Side-chain recognition of a DUF4326 domain by a helical minibinder

The surface covered by the binder is a patchwork of loops and short stretches of helix on a DUF4326 domain-containing protein from Hyphomicrobiales. Aromatic and aliphatic side chains lie there among charged residues and exposed backbone. The binder is a 66-residue chain of two helices joined by a loop. All structures and binding effects described here come from modelling, and none is an experimental finding.

Target sequence: MTTTKPVRLQRSRRPGANLQAESLATNGLPAVSVTRPGKWGNPYVAIRCWYHGPIERLGLGAFDAVTAADADREGARIAVAEFRCDALKRPAYVFAELRGKNLACWCRIGDPCHADVLLEIANAEDPAP

Starting binder sequence: MSKKEIIKRLLRAVRFLKKAAREQAESIEKIEEDGEDNFFGESYEEQLERIRREIEVIIILILKLL

Computed backbone of the complex, before any changes:
């Protein structure tokens, strides 16, 4: 039997939302929330995209031309990249409990999210050597 | 850009970072309470200290602009 591929899920704040039920309905796998607070939350914050250094050194004008949404998305991308670098340094057994499970975060599907990094690392199975 | 608007943006950054610091401190506390292996623990504490230092820097900048 072909094993079902774990996927990233978006948690809902809607009343009555049930992450485990949504996960099982999606592909039959259980879900793990990887949000903060919690040990699977992303510890990295992209500080510099919003206010980097003194106002003159940052060229505040550059961020004046960029929408808040663009700055948020770029900040998320940087934080995910930092998370990836850290996670790749950890021994594989750290991620064993996440293998075979859907990973859920508040991030919109399609936006940068560290859940994608965890999904890749926890479920990485090289073809037989 | 006026000093007032610069200070306003710096205050927004402080509010954002304070929220991130609270969430990070809460993550560390939960990990310790659960007694789990904390393979990312150094990263959580290191990043919390980085956030706190950045808040301090921004507050100093605001005070210099007043």
């Amino acid at each position: 039997m072909t094993t079902t591929k774990p996927v990233r899920l978006q948690r809902s704040r809607r009343p009555g939302a049930n992450l485990q039920a949504e996960s099982l309905a999606t592909n039959g796998l259980p879900a793990v929330s990887v949000t903060r607070p919690g040990k699977w939350g992303n510890p990295y914050v992209a500080i510099r995209c919003w206010y980097h250094g003194p106002i003159e050194r940052l060229g505040l004008g550059a961020f004046d031309a960029v929408t808040a949404a663009d700055a948020d998305r770029e900040g998320a991308r940087i934080a995910v990249a930092e998370f990836r670098c850290d996670a790749l340094k950890r021994p594989a057994y750290v991620f064993a409990e996440l293998r075979g499970k859907n990973l859920a975060c508040w991030c919109r599907i399609g936006d940068p999210c560290h859940a994608d990094v965890l999904l890749e690392i926890a479920n990485a199975e090289d073809p037989a050597p | 850009m006026s000093k007032k608007e610069i200070i306003k943006r710096l205050l927004r950054a402080v509010r954002f970072l304070k929220k991130a610091a609270r969430e990070q401190a809460e993550s560390i506390e939960k990990i310790e309470e659960d007694g789990e292996d904390n393979f990312f623990g150094e990263s959580y504490e290191e990043q919390l200290e980085r956030i706190r230092r950045e808040i301090e820097v921004i507050i100093i900048l605001i005070l210099k602009l007043l």

Initially, the binder's helices lie along the target segment from Arg36 to Tyr51, while its loop reaches the region from Phe83 to Phe95. Each mutant is made from and compared with the baseline, the best design so far, beginning with this one.

1. With leucine in place of the binder's Ile6 and isoleucine in place of Phe40, predicted binding is weaker. Ile6 has no steady contact, whereas Phe40 rests against the target's Phe83, Asp86, Ala87, Arg90 and Phe95. The mutant cannot be placed reliably. Loss of the flat ring is the likelier cause, although the two replacements are not separated.

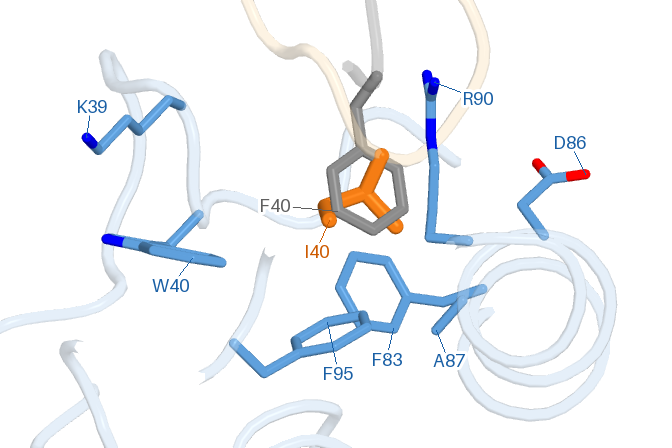
Isoleucine (orange) in place of the binder's Phe40 (gray), with target residues in blue, including Phe83, Arg90 and Phe95. In every panel, a dashed line is a polar contact in that particular model; the text goes by what most predictions agree on, which may be fewer bonds.

2. Methionine in place of the binder's Ile31, together with glutamate in place of Phe40, is strongly disfavored by the calculation. Ile31 touches the target's Lys39 in the baseline, but the mutant has no dependable binding geometry. A carboxylate at position 40 would face nonpolar rings and the like charge of the target's Asp86, which may outweigh any attraction to Arg90.

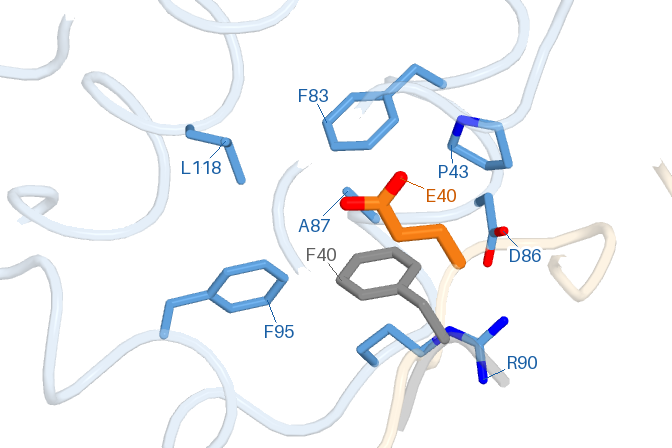
Glutamate in place of Phe40, superposed on the baseline pose, near the target's Phe83, Asp86 and Arg90.

3. A mutant with tryptophan in place of the binder's Phe40 and alanine in place of Ile51 scores far below the baseline. Its position on the target is uncertain. The larger indole may crowd the pocket that holds Phe40, while alanine would shorten the side chain that meets the target's Val45. Either could contribute.

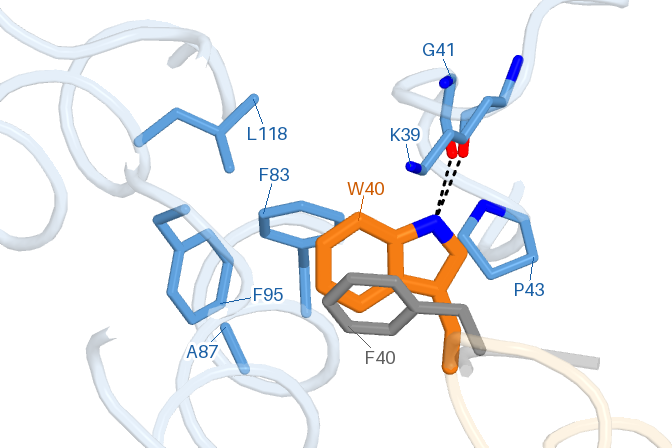
Tryptophan in place of Phe40, beside the target's Pro43, Phe83 and Phe95.

4. When the binder carries glutamate in place of both Phe16 and Gln47, predicted affinity is higher. On the first helix, Glu16 trades packing against the target's Val45 and Trp50 for a salt bridge to Arg48. On the second, Glu47 keeps contact with the target's Tyr44, leaves Pro43 and hydrogen-bonds to the Val45 backbone. The binder shifts, and its Gln24 gains a hydrogen bond to the target's Arg36 as Glu23 loses a salt bridge there. These polar partners plausibly suit carboxylates, but neither replacement can be credited alone. Both enter the baseline.

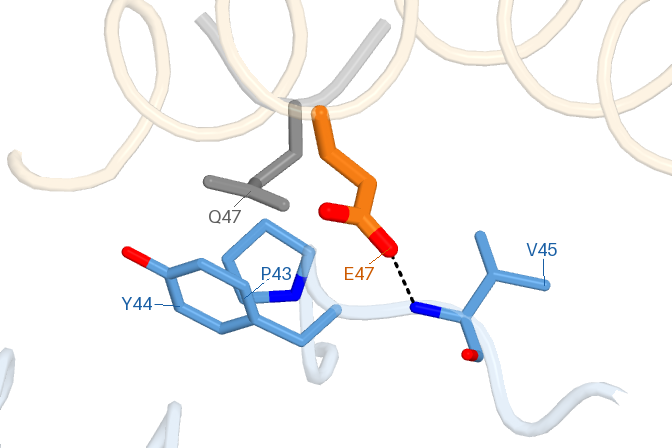
Glutamate in place of Gln47, with the target's Pro43, Tyr44 and Val45.

5. Alanine in place of the binder's Ser43 makes predicted binding much weaker. This serine, early in the second helix, hydrogen-bonds to the target's Asp86 and Arg90 and touches Pro43 and Tyr44. Alanine retains only the Pro43 contact, and the pose moves. Since only a hydroxyl is removed, its ability to both donate and accept hydrogen bonds probably helps hold the binder in register.

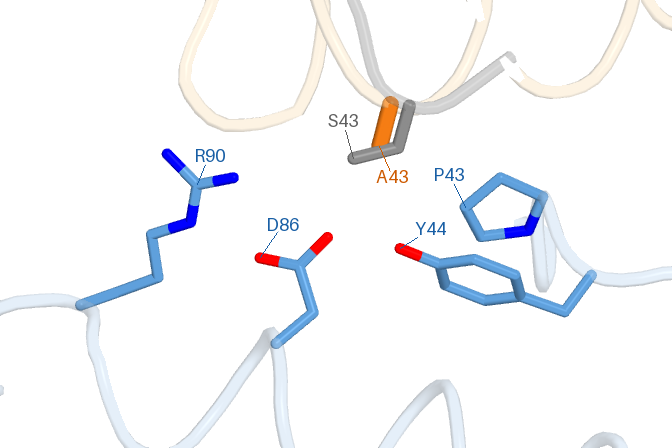
Alanine in place of Ser43, with the target's Pro43, Tyr44, Asp86 and Arg90.

6. Proline in place of the binder's Phe40 is far inferior by the score. The baseline ring now touches the target's Pro43 as well as its earlier partners, whereas the mutant yields no trustworthy pose. This lone replacement shows that the position is sensitive, though proline both removes aromatic surface and constrains the loop backbone.

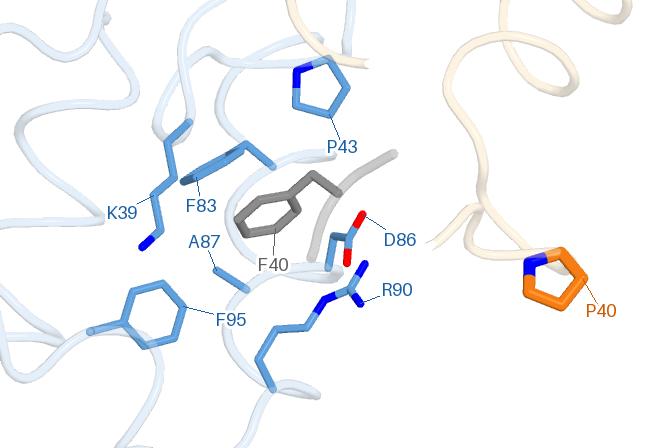
Proline in place of Phe40, superposed on the baseline pose, near the target's Pro43, Phe83 and Phe95.

7. With phenylalanine in place of the binder's Met1 and valine in place of Phe40, predicted affinity is much lower. The baseline's contact between Met1 and the target's Phe63 cannot be followed, because the mutant's placement is unresolved. Valine is probably too short to fill the Phe40 pocket, although the terminal replacement may also matter.

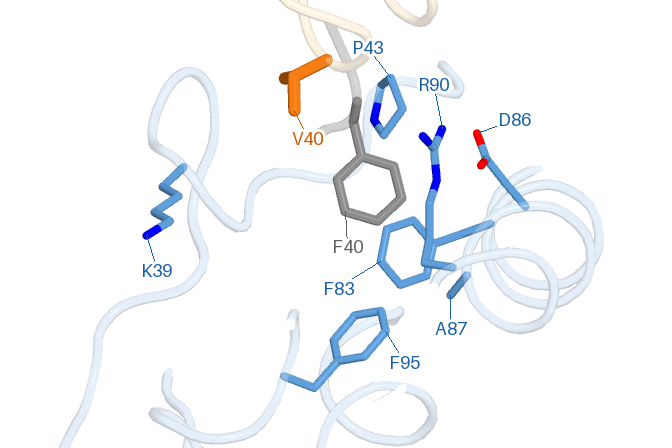
Valine in place of Phe40, superposed on the baseline pose, near the target's Phe83, Ala87 and Phe95.

8. Phenylalanine in place of the binder's Tyr44, combined with glutamine in place of Leu61, scores far below the baseline. These second-helix residues normally touch the target's Pro43 and Leu58, respectively. One loses a hydroxyl and the other its nonpolar character, but without a reliable complex the cause remains open.

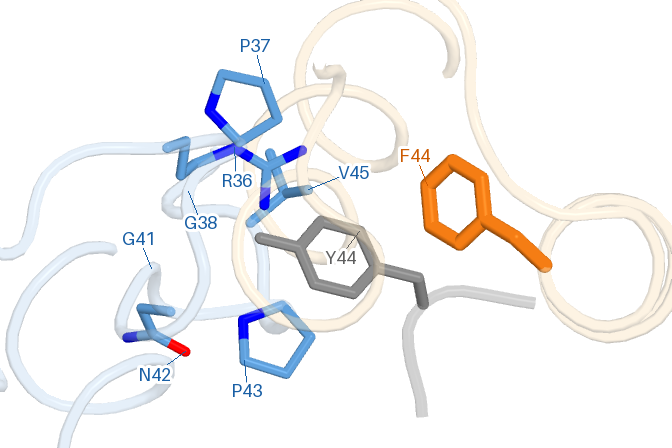
Phenylalanine in place of the binder's Tyr44, superposed on the baseline pose, near the target's Arg36, Gly41 and Pro43.

9. Leucine in place of Phe39, in the binder's loop, is disfavored by the calculation. Leucine keeps the Val94 contact and the backbone hydrogen bond to Arg90 on the target, and adds packing against Trp40, Arg90 and Phe95 and a backbone bond to Lys39. However, the binder's Ser43 loses its hydrogen bond to Arg90. That loss may outweigh the additions; more contacts need not mean a better design.

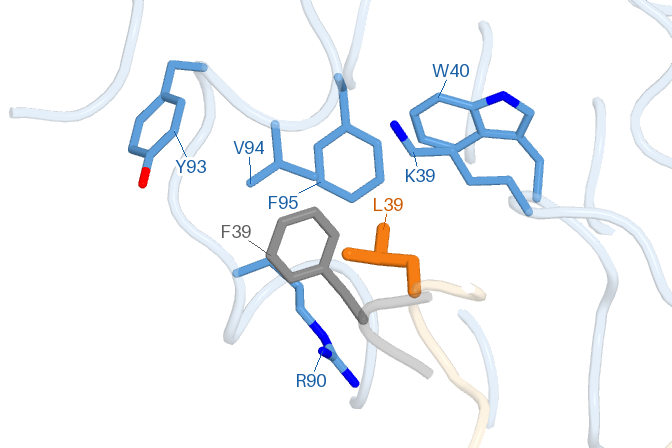
Leucine in place of Phe39, with the target's Trp40, Arg90, Val94 and Phe95.

10. With arginine in place of the binder's Ala13, predicted binding is stronger. Alanine touches the target's Tyr51, whereas the long arginine reaches from the first helix to form a salt bridge with Glu56. The binder's Arg9, Leu10 and Ala20 also gain packing against the target's Tyr51, Ile55 and Ile47, respectively, while Met1 leaves Phe63. The charge pair appears to seat this helix better. Arg13 joins the baseline.

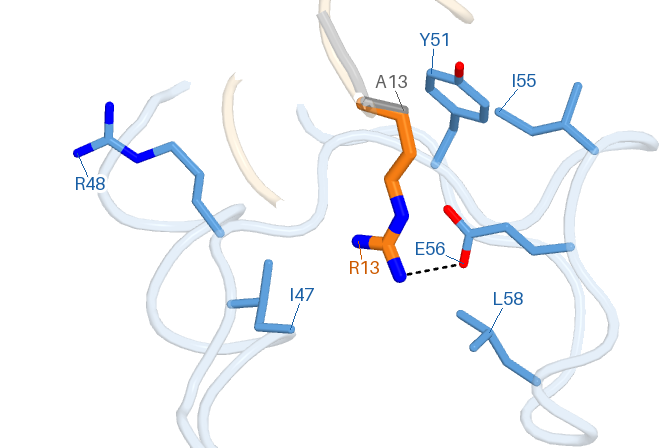
Arginine in place of Ala13, with the earlier binder superposed on the mutant's pose, near the target's Tyr51, Ile55 and Glu56.

11. Leucine in place of the binder's Arg9 and tyrosine in place of Phe40 give a mutant that is far inferior by the score. No convincing pose emerges. Leucine cannot reproduce the salt bridge from Arg9 to the target's Asp64, and the tyrosine hydroxyl may fit poorly in the Phe40 pocket. Their effects cannot be told apart.

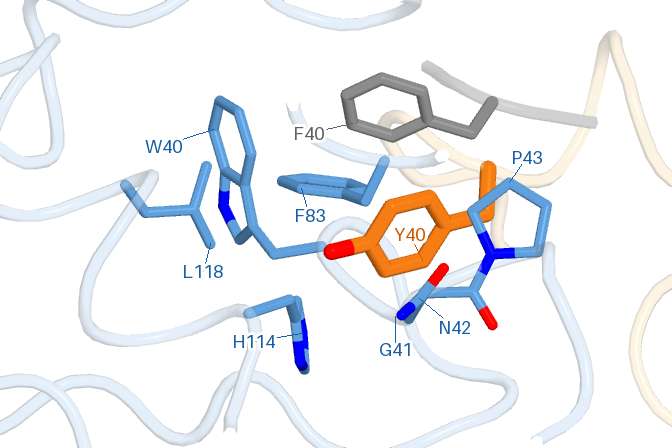
Tyrosine in place of Phe40, superposed on the baseline pose, near the target's Phe83, His114 and Leu118.

12. For phenylalanine in place of the binder's Arg13 with alanine in place of Ser43, predicted affinity is much lower. Phe13 lies against the target's Ile47, Arg48 and Tyr51 but gives up the Glu56 salt bridge. Ala43 again lacks the bonds to Asp86 and Arg90, and the binder shifts. Because the serine replacement is costly alone, this says little about phenylalanine itself.

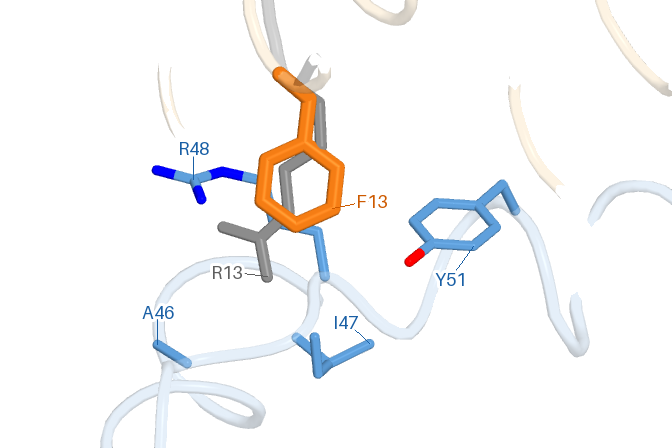
Phenylalanine in place of Arg13, with the earlier binder superposed on the mutant's pose, near the target's Ile47, Arg48 and Tyr51.

13. Aspartate in place of the binder's Glu23, with arginine in place of Ile31, leaves predicted binding essentially unchanged. Either acid only grazes the target's Arg36 and Val45. Arg31 keeps the contact with the target's Pro37 and hydrogen-bonds to the backbone of Pro37 and Gly38, but the binder's Asn38 loses its bonds to those same residues. One donor seems simply to substitute for another, and the baseline is retained.

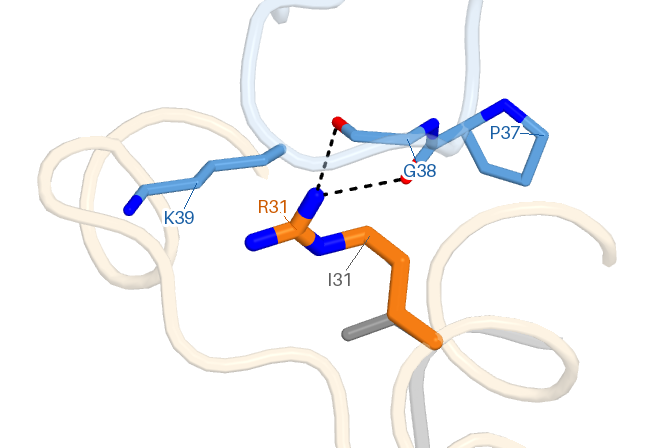
Arginine in place of Ile31, with the target's Pro37, Gly38 and Lys39.

14. Lysine in place of Glu54, on the binder's second helix, scores below the baseline. The replacement removes a like-charge approach to the target's Glu56, yet lysine finds no steady partner, and the binder's Leu10 loses contact with the target's Ile55. The contacts do not fully explain this result.

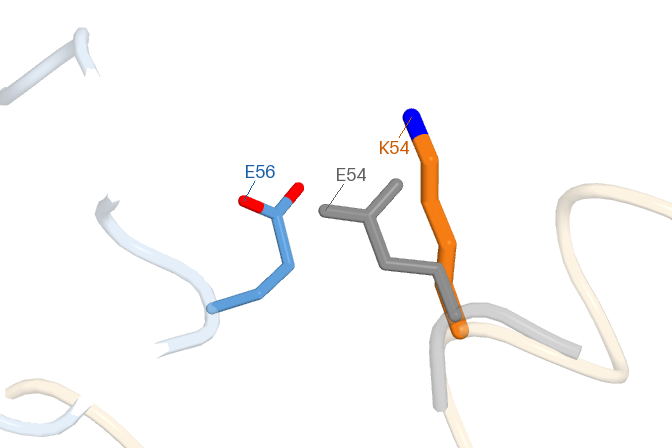
Lysine in place of Glu54, with the target's Glu56.

15. With isoleucine in place of the binder's Phe39 and glutamate in place of Tyr44, predicted binding is much weaker. Ile39 stays against the target's Lys39 and Trp40 but loses Val94 and the backbone bond to Arg90. Glu44 exchanges packing on the target's Arg36 and Pro43 for a salt bridge to Arg36. One charge pair apparently cannot compensate for the loss of two rings.

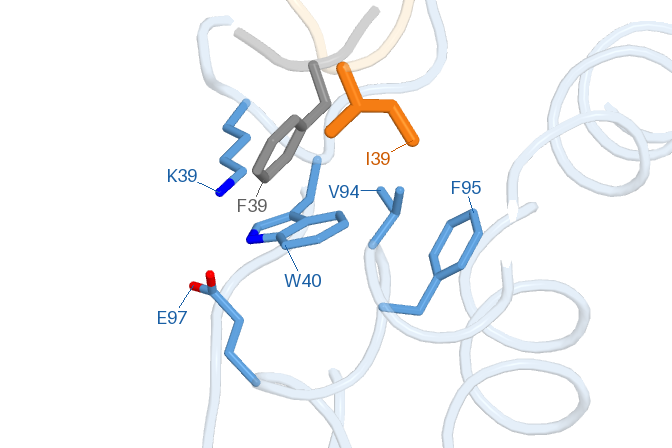
Isoleucine in place of Phe39, with the target's Lys39, Trp40 and Val94.

16. Tyrosine in place of the binder's Arg9, paired with valine in place of Glu47, is strongly disfavored by the calculation. Tyr9 packs against the target's Tyr51 and Phe63 but lacks the Asp64 salt bridge and the backbone hydrogen bond to Tyr51. Val47 touches the target's Pro43 and Tyr44, and the pose shifts. The added nonpolar contact seems a poor exchange for polar pairing, though neither replacement is isolated.

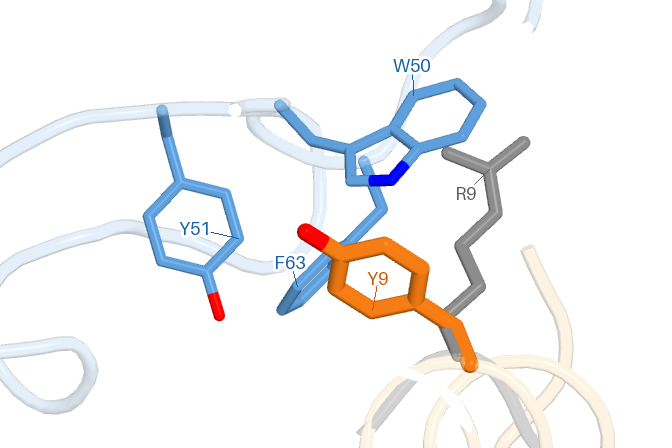
Tyrosine in place of Arg9, with the earlier binder superposed on the mutant's pose, near the target's Trp50, Tyr51 and Phe63.

The best design overall is mutant 10, which carries Arg13, Glu16 and Glu47. It scores far above the starting binder, and its interface is predicted with confidence.

Final binder sequence: MSKKEIIKRLLRRVRELKKAAREQAESIEKIEEDGEDNFFGESYEEELERIRREIEVIIILILKLL

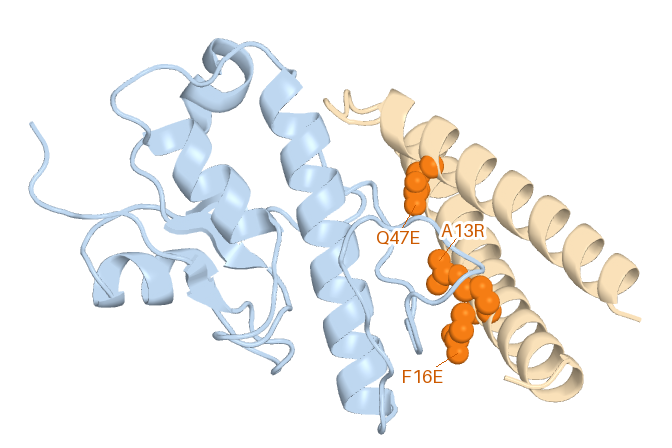
The final complex, with the target pale blue, the binder pale orange and the side chains that differ from the start as orange spheres.

Against this target, the predictions favor phenylalanine at binder position 40, in the pocket formed by the target's Pro43, Phe83, Asp86, Ala87, Arg90 and Phe95. Every mutant altered there fares worse, although only proline is tested alone. Next to it, they favor the binder's Ser43 hydroxyl bridging the target's Asp86 and Arg90, and aromatic rings at binder positions 39 and 44.

On the binder's first helix, the predictions favor arginine at position 13 facing the target's Glu56 and, less certainly, at position 9 facing Asp64. Glutamates at binder positions 16 and 47 are favored as a pair, though in the final model they only pack against the target's Arg48 and Tyr44. Positions 23 and 31 appear more tolerant. The changes to avoid, by these calculations, are removing the Ser43 hydroxyl, reshaping the loop's phenylalanines, and reversing the charge at position 54 merely because a like charge lies nearby.